The target is an RNA 2',3'-cyclic phosphodiesterase from unclassified Chloroflexota.

Target sequence: MAKEPTEELRLFVACELPDDVRQALGRLQDDLRRLGASRLRWVRPEGIHVTLKFLGAVEASRVEKITSALAAAVEPFELRLRPAEVGGFGGARLRVVWVGLEGDIEALASLAKRVDRALRPLGFPREGRPFAAHLTLARVPDLVPSEERQQLAGLIERYRPPPLPSMILREVYLMRSILGPGGSVYQRLASFPREA

Starting minibinder sequence: MTKKEREEKQELLQKLVDELFQALGIPPNPPYDTPEENAKFFDLMSDEELDALEKELRELLKEIDAYAEKERKRRKKQ

Computed backbone of the complex, before any changes:
Amino acid sequence: MAKEPTEELRLFVACELPDDVRQALGRLQDDLRRLGASRLRWVRPEGIHVTLKFLGAVEASRVEKITSALAAAVEPFELRLRPAEVGGFGGARLRVVWVGLEGDIEALASLAKRVDRALRPLGFPREGRPFAAHLTLARVPDLVPSEERQQLAGLIERYRPPPLPSMILREVYLMRSILGPGGSVYQRLASFPREA
Amino acid sequence: MTKKEREEKQELLQKLVDELFQALGIPPNPPYDTPEENAKFFDLMSDEELDALEKELRELLKEIDAYAEKERKRRKKQ
Repeated sequence: MAKEPTEELRLFVACELPDDVRQALGRLQDDLRRLGASRLRWVRPEGIHVTLKFLGAVEASRVEKITSALAAAVEPFELRLRPAEVGGFGGARLRVVWVGLEGDIEALASLAKRVDRALRPLGFPREGRPFAAHLTLARVPDLVPSEERQQLAGLIERYRPPPLPSMILREVYLMRSILGPGGSVYQRLASFPREA
Repeated sequence: MTKKEREEKQELLQKLVDELFQALGIPPNPPYDTPEENAKFFDLMSDEELDALEKELRELLKEIDAYAEKERKRRKKQ
């Protein structure tokens, strides 16, 4: 008698943000809300990641092979990064609000490429787009009227965030996304590099 | 559009949505971001609205790619 859903997990590979950076991004989102950006779908601060690759819905039985491939691909590293300017995608019809990253961006992009390459033999599609180093803060729902989108785009273009803390990232995680009552919750399945 | 052309358009739109989530670095959030839920929205849209959505998704992806390339060039100059 089968009853559990199939053991499919929604997986992605990412770096996590330190708590002080998460808190700073949360305050940034609060600032934007107070300035009039109240109708956005905000990414909760604990859900903001530096995502290297999405894996999608993956059978749980495949996690061990994925973990092994990532363990082989991720050498010890240190990335010094800082969230910097706030921007938007979509122009006058604003769709996404993000914060850009500065610092070791080339090394970050190289790490993402290495992860992508390591997972291709397991059947994960090659990433065809260049790596964009940013953190997504919010999406603008389709139901937001055009005039309001244009006002939000102007607000985002003019917004100057306060200085945000730097971070040093030394770990990559295999992450699971779980739908909960308040939105998605994230679970670390494995960390990389593994100790020697 | 014919029924077949409309089905092909919807498949293309779903592919573009998947590419968008990947490019934005945010995981799809079931059940709201599934092909089944997206198909319901596509079914309610006119042919003109589907064409406009395709154009918007392609422009958004181009904008993200341009941002990534601009950052790549900045890194090389340093």

All structures and outcomes below are computed predictions, plausible but not verified by measurement.

## Mutant 1

Q22M+P27Y+E56Y replaces binder Gln22, which rests on target Phe54; Pro27, which meets target Phe12, Phe54 and Tyr186; and Glu56, which forms salt bridges with target Arg93 and Arg95. The change is predicted to hurt binding, so the starting design remains the template.

Met22 keeps its predecessor's contact. Tyr27 reaches target Arg10 and the Gly56 backbone but leaves Phe12 and Tyr186, while Tyr56 touches both its arginines without balancing their charge. The lost aromatic packing and salt bridges may outweigh the gains.

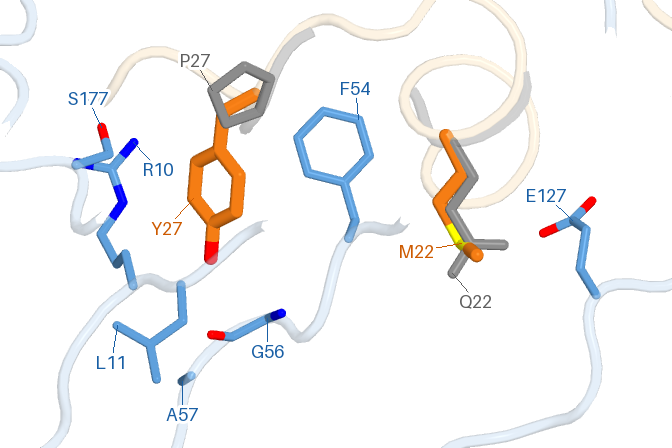
P27Y and Q22M near target Arg10, Phe54 and Gly56, with old side chains gray, new ones orange and target residues blue. The close-ups each come from a single predicted structure, whose polar contacts are dashed; the description keeps to bonds found in a majority of the models.

## Mutant 2

I26L alters a binder loop residue lying against target Thr136 and Arg139. In the model, the variant looks like neither a better nor a worse binder than the template, which is retained. Leucine, similar in size and character, keeps both contacts, although binder Pro27 and Asn29 lose target Phe54 and Ser184, respectively.

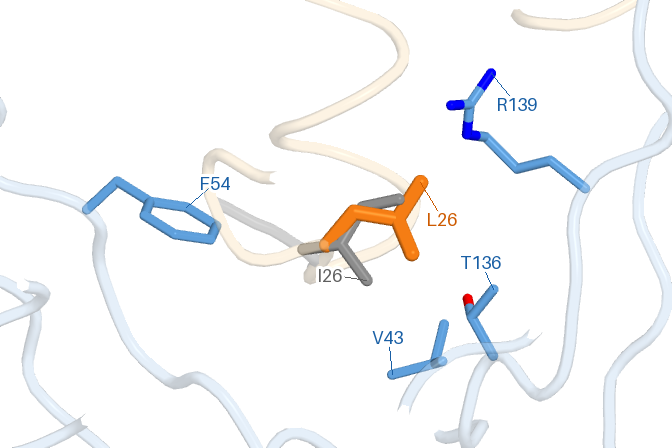
I26L among target Val43, Phe54, Thr136 and Arg139.

## Mutant 3

Here G25L+E63L+I64Y is examined. Binder Gly25 hydrogen-bonds through its backbone to target Thr51. Binder Glu63 and Ile64 sit against target Phe89, with Glu63 also bonding to the target's Gly90 backbone. Predicted binding is greatly diminished.

No reliable bound structure emerges. The loop may need glycine's flexibility, or tyrosine may crowd Phe89, but the effects cannot be separated.

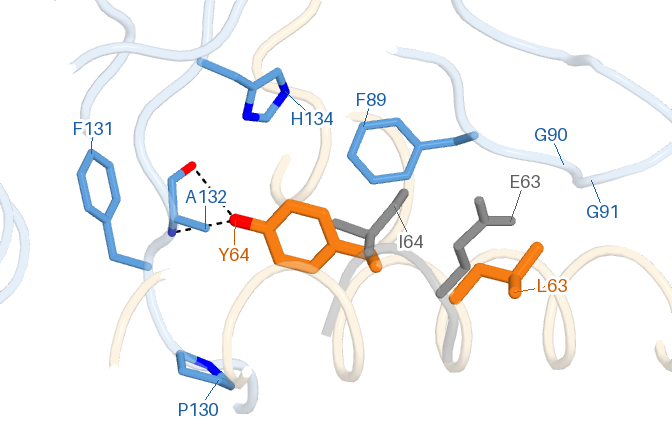
I64Y and E63L near target Phe89, Gly90 and His134.

## Mutant 4

Q22Y+E63S+A68W changes binder Gln22, on target Phe54; Glu63, at target Phe89 and Gly90; and Ala68, against target Pro130 and Ala132. Predicted affinity stands far below that of the template. The binder's placement becomes uncertain. Tryptophan may be too large for the alanine site, and serine too short to replace glutamate.

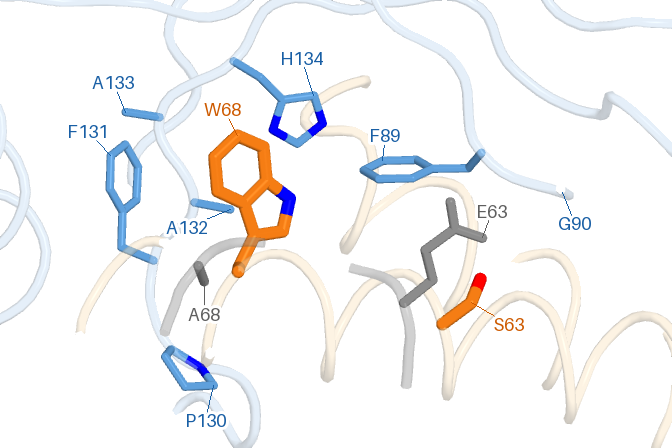
A68W and E63S near target Phe89, Gly90, Pro130 and Ala132.

## Mutant 5

R72E reverses the charge of a residue in binder helix 3 that has no lasting target contact. The swap is predicted to be affinity-neutral and is not adopted here. Glu72 also lacks a partner, which probably explains the tolerance.

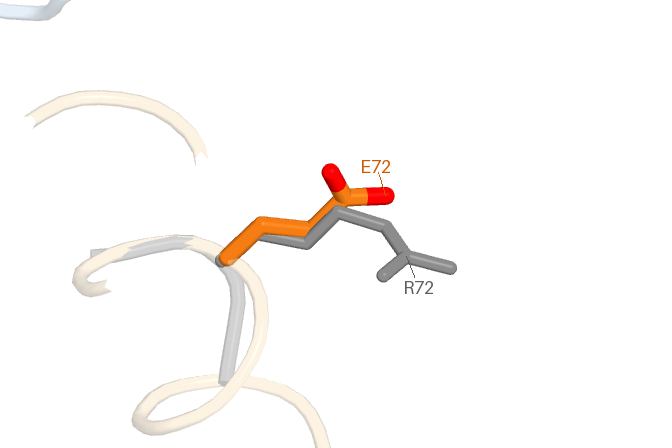
R72E, with no target residue near enough to draw.

## Mutant 6

L61D+A68I replaces binder Leu61, which leans on target Arg129, and Ala68, which meets target Pro130 and Ala132. The change is expected to hurt binding. The complex cannot be modelled confidently, but aspartate may sacrifice nonpolar packing along the arginine, and branched isoleucine may fit poorly against the target loop.

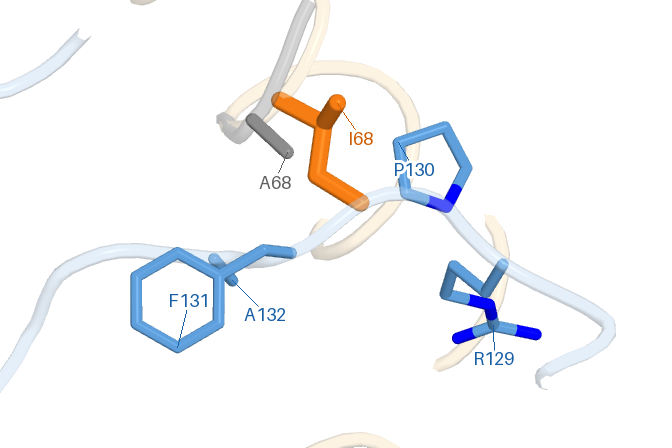
A68I beside target Arg129, Pro130, Phe131 and Ala132.

## Mutant 7

A68G removes the binder methyl group facing target Pro130 and Ala132. The modelled variant looks about as good a binder as the template, which is kept. Gly68 only grazes that loop, and binder Tyr67 loses its hydrogen bond to the target's Ala133 backbone. Neither the methyl nor that bond appears essential.

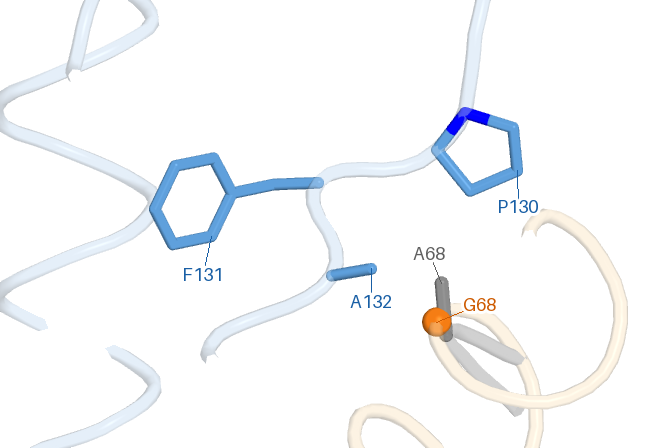
A68G beside target Pro130, Phe131 and Ala132.

## Mutant 8

Here P30V+Y32F is examined. Binder Pro30 touches target Arg10, while binder Tyr32 has no stable partner. Computed binding is essentially unaffected, and the template stays.

Val30 brushes target Arg139 and Ser184, and Phe32 brushes target Arg41. Binder Asn29 exchanges a hydrogen bond with target Ser184 for packing against Leu179, and bonds to target His134 and Ala133 lapse. These shifts may be minor or offset each other.

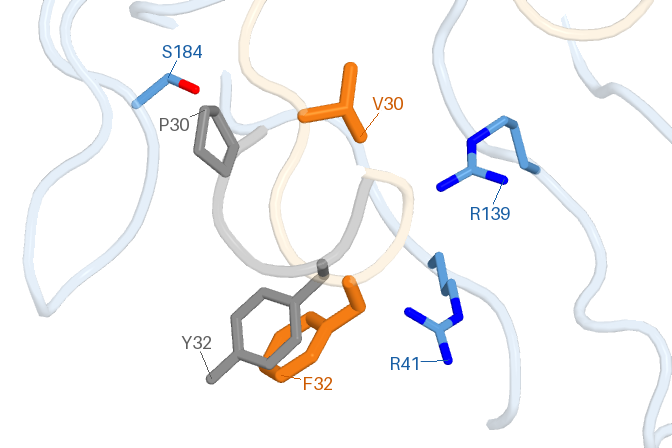
P30V and Y32F near target Arg41, Arg139 and Ser184, with the old binder laid onto the new pose.

## Mutant 9

M45F changes a binder loop methionine that makes no consistent target contact. Predicted affinity after the swap falls far below that of the template. No dependable pose is found, and the contacts do not explain the loss. The rigid ring might disturb the binder's own packing in this sequence context.

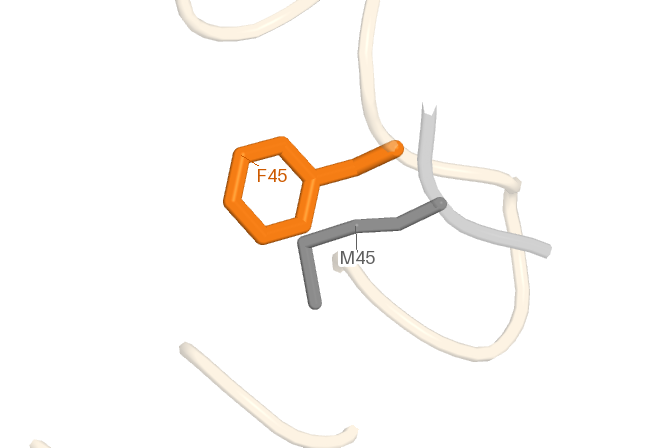
M45F, with no target residue within drawing range.

## Mutant 10

I26L+E71Q+R72E alters binder Ile26, on target Thr136 and Arg139; Glu71, which just reaches target Leu101; and the unpartnered Arg72. The combination is predicted to be affinity-enhancing and becomes the template.

Leu26 keeps both contacts and Glu72 remains free. Gln71 settles against target Ile105 and Ala133, bonding to the latter's backbone. Binder Tyr67 leaves target Ala132 and Ala133 for a hydrogen bond with Glu85, and binder Gln22 gains one with target Glu127. Since the other swaps are individually neutral, E71Q is the likeliest contributor, although it is not tested alone. Unlike glutamate, glutamine can donate a hydrogen bond to a backbone carbonyl.

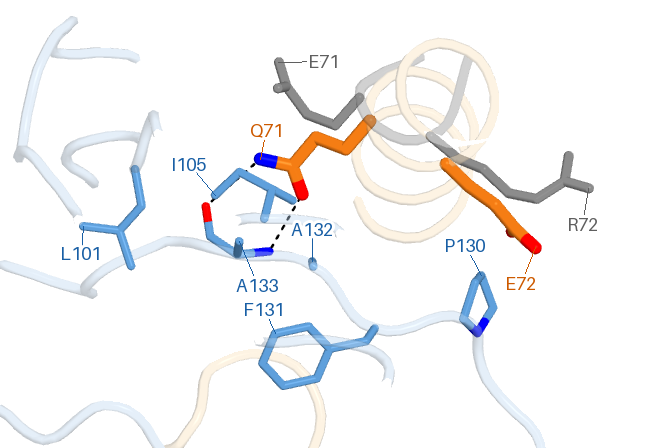
E71Q and R72E, with target Leu101, Ile105 and Ala133.

## Mutant 11

Q22K+L24I+F41V replaces binder Gln22, at target Phe54 and Glu127; Leu24, at target Phe89, Val96 and Thr136; and Phe41, which skims target Asp142. The change is predicted to help binding, and all three swaps are carried forward.

Lys22 has no firm partner here. Ile24 lies against target Val96 and Arg139 and keeps the backbone bond to Thr136, while Val41 meets target Leu143. Binder Pro28 bonds to target Arg10 and binder Glu56 pairs with target Arg149, although the bond to target Glu85 disappears. A better nonpolar fit is plausible, but no swap can be singled out.

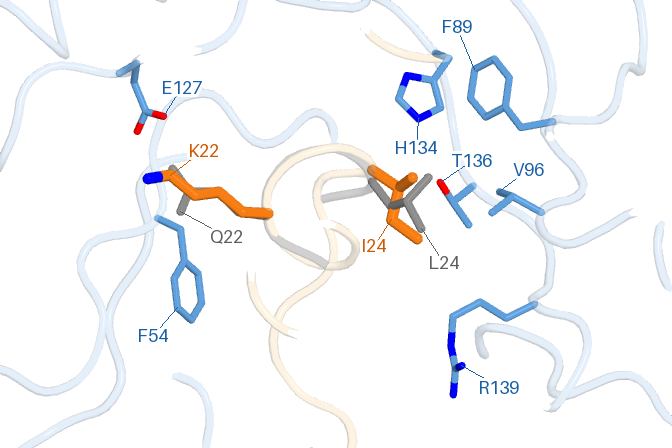
L24I and Q22K near target Phe54, Val96, Thr136 and Arg139.

## Mutant 12

I24M replaces the binder isoleucine at target Val96, Thr136 and Arg139. In the model, the variant looks like a worse binder than the template. Met24 preserves the local contacts, but the recently gained links to target Arg10 and Arg149 vanish. Flexible methionine may seat the binder less precisely than a branched side chain does.

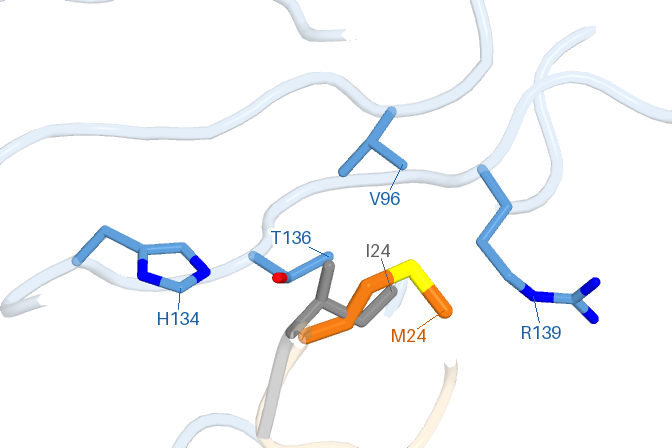
I24M among target Val96, His134, Thr136 and Arg139.

## Mutant 13

Here L57K is examined, at a binder helix 3 position in slight contact with target Arg95. Predicted binding is enhanced, and the mutant becomes the template.

Lys57 forms a salt bridge with target Asp142, against which binder Leu53 now also rests. Turning a little-used leucine into a charge partner probably outweighs the loss of binder Pro28's bond to target Arg10.

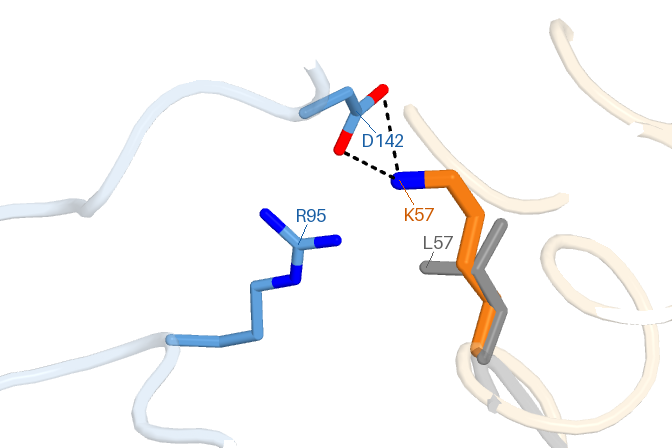
L57K with target Arg95 and Asp142.

## Mutant 14

P30V+Y32F+K57R changes binder Pro30 and Tyr32, which lightly touch target Leu179 and Arg41, respectively, and Lys57, the partner of target Asp142. Computed affinity stands level with that of the template, which is retained.

Arg57 keeps the salt bridge, suggesting that either positive side chain serves. Phe32 gains packing and a backbone bond with target Arg41. Val30 only grazes target Arg139, and binder Ile24 loses its contact there.

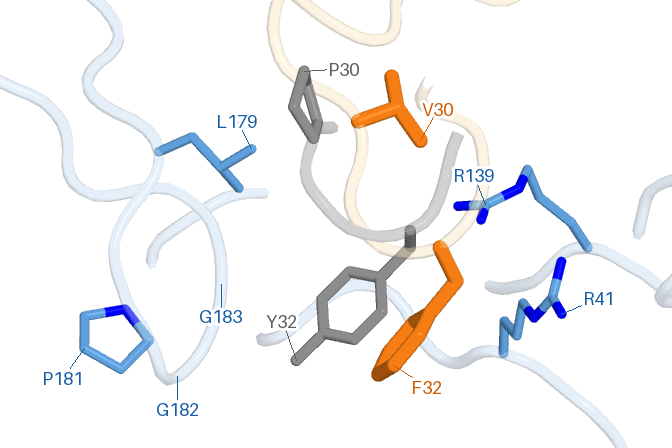
Y32F and P30V near target Arg41, Arg139 and Leu179.

## Mutant 15

Y32E+M45F replaces binder Tyr32, at the edge of target Arg41, and Met45, which now brushes target Asp142 and Leu143. The pair is predicted to be affinity-enhancing and is carried forward.

Glu32 lies along target Arg41, bonds to it through the backbone and forms a salt bridge with target Arg139, suiting this basic patch. Phe45 covers target Asp142 and Leu143, binder Leu44 joins it on Leu143, and binder Pro28 regains target Arg10. M45F alone is strongly unfavorable in mutant 9, so intervening swaps such as F41V or L57K may have made room for the ring. Its own share of the gain is unknown.

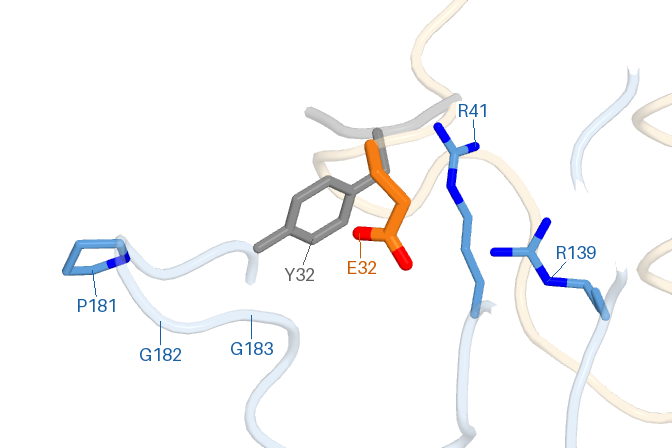
Y32E near target Arg41 and Arg139.

## Mutant 16

E32F+V41K replaces binder Glu32, at target Arg41 and Arg139, and binder Val41, on target Leu143. The change is expected to hurt binding.

Phe32 spreads across target Arg41, Trp42, Val43 and Arg139 but forfeits the salt bridge. Lys41 leaves Leu143 to pair with target Asp142. Binder Pro27 also loses target Ser177, and binder Glu56 its bridge to target Arg93. Broader packing may not repay the lost charge pairs, and Asp142 already has a lysine partner.

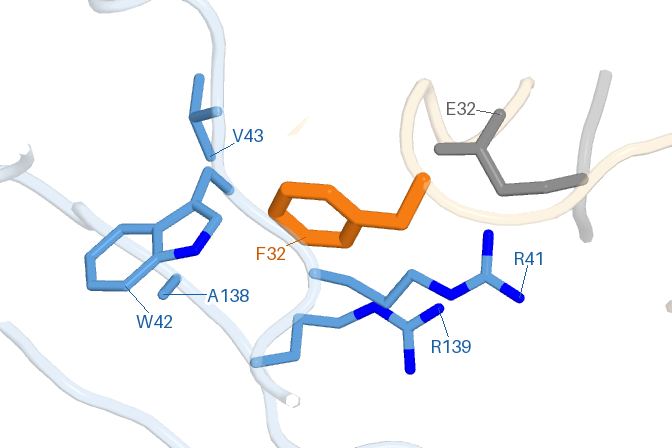
E32F near target Arg41, Trp42, Val43 and Arg139, with the old binder laid onto the new pose.

## Mutant 17

P31K+K57R+L61D alters binder Pro31, on target Leu179 and Gly183; Lys57, paired with target Asp142; and Leu61, on target Arg129. The modelled variant looks like a far worse binder than the template, and its position is unresolved. K57R is tolerated in mutant 14, so suspicion falls on the loss of proline's rigidity and on L61D, shared with the unfavorable mutant 6.

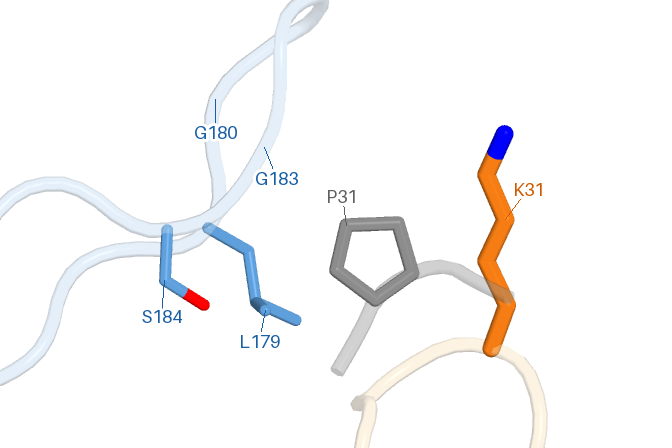
P31K near target Leu179 and Gly183, with the variant laid onto the earlier design's pose.

## Mutant 18

Here D65P+Q71H+R75K is examined. Binder Asp65 pairs with target Arg129 and touches Pro130, Gln71 bonds to target Ala133, and Arg75 rests on target Glu106. Predicted binding is sharply diminished. No trustworthy pose remains. Proline plausibly disrupts helix 3 as well as removing a salt bridge, though the other swaps may contribute.

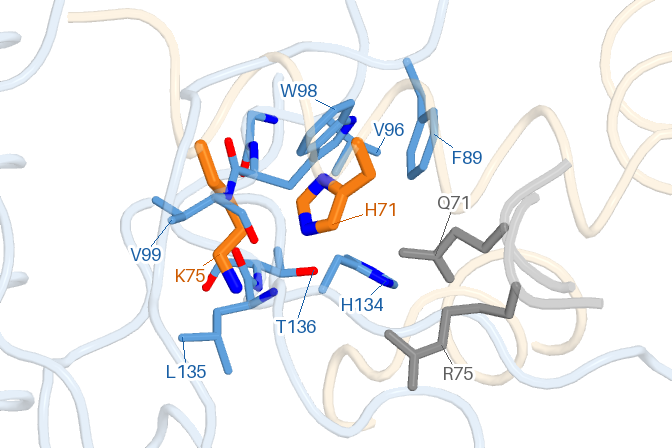
Q71H and R75K, with target Phe89, Trp98 and His134 drawn and the variant laid onto the earlier design's pose.

## What the predictions favor

The best design is mutant 15, predicted to bind far better than the start and modelled with a confident interface. It carries Q22K+L24I+I26L+Y32E+F41V+M45F+L57K+E71Q+R72E.

Final sequence: MTKKEREEKQELLQKLVDELFKAIGLPPNPPEDTPEENAKVFDLFSDEELDALEKEKRELLKEIDAYAEKQEKRRKKQ

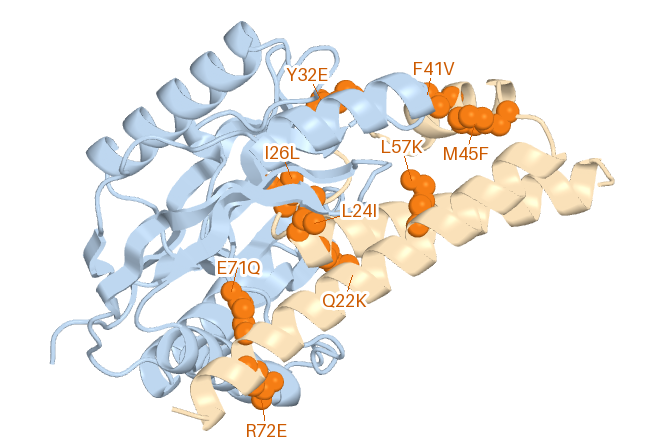
The final complex, with the target pale blue, the binder pale orange and side chains that differ from the start as orange spheres.

In binder helix 1 and the following loop, the predictions favor branched nonpolar residues at 24 and 26, around target Val96 and Thr136. They also favor keeping Gly25 at target Thr51, Pro27 on target Phe12 and Phe54, and Pro31 on target Leu179. Nonpolar binder residues 41, 44 and 45 cover target Leu143, although Phe45 appears to depend on context. Along helix 3, binder Leu60, Ile64 and Tyr67 surround target Phe89, and glutamine at 71 bonds to the target's Ala133 backbone.

The arginine-rich target surface favors acidic partners: binder Glu32 and Asp33 near target Arg41 and Arg139, Glu56 at target Arg93, Arg95 and Arg149, and Glu19 and Asp65 at target Arg129. Target Asp142 favors a positive side chain at binder position 57, the only gain shown by a single swap.

The predictions disfavor methionine at binder position 24. Less certainly, because the swaps come in combinations, they also disfavor bulk at 25, 27, 64 or 68, lysine at 31 or 41, aspartate at 61, proline within helix 3, and removal of the glutamates at 32, 56 or 63.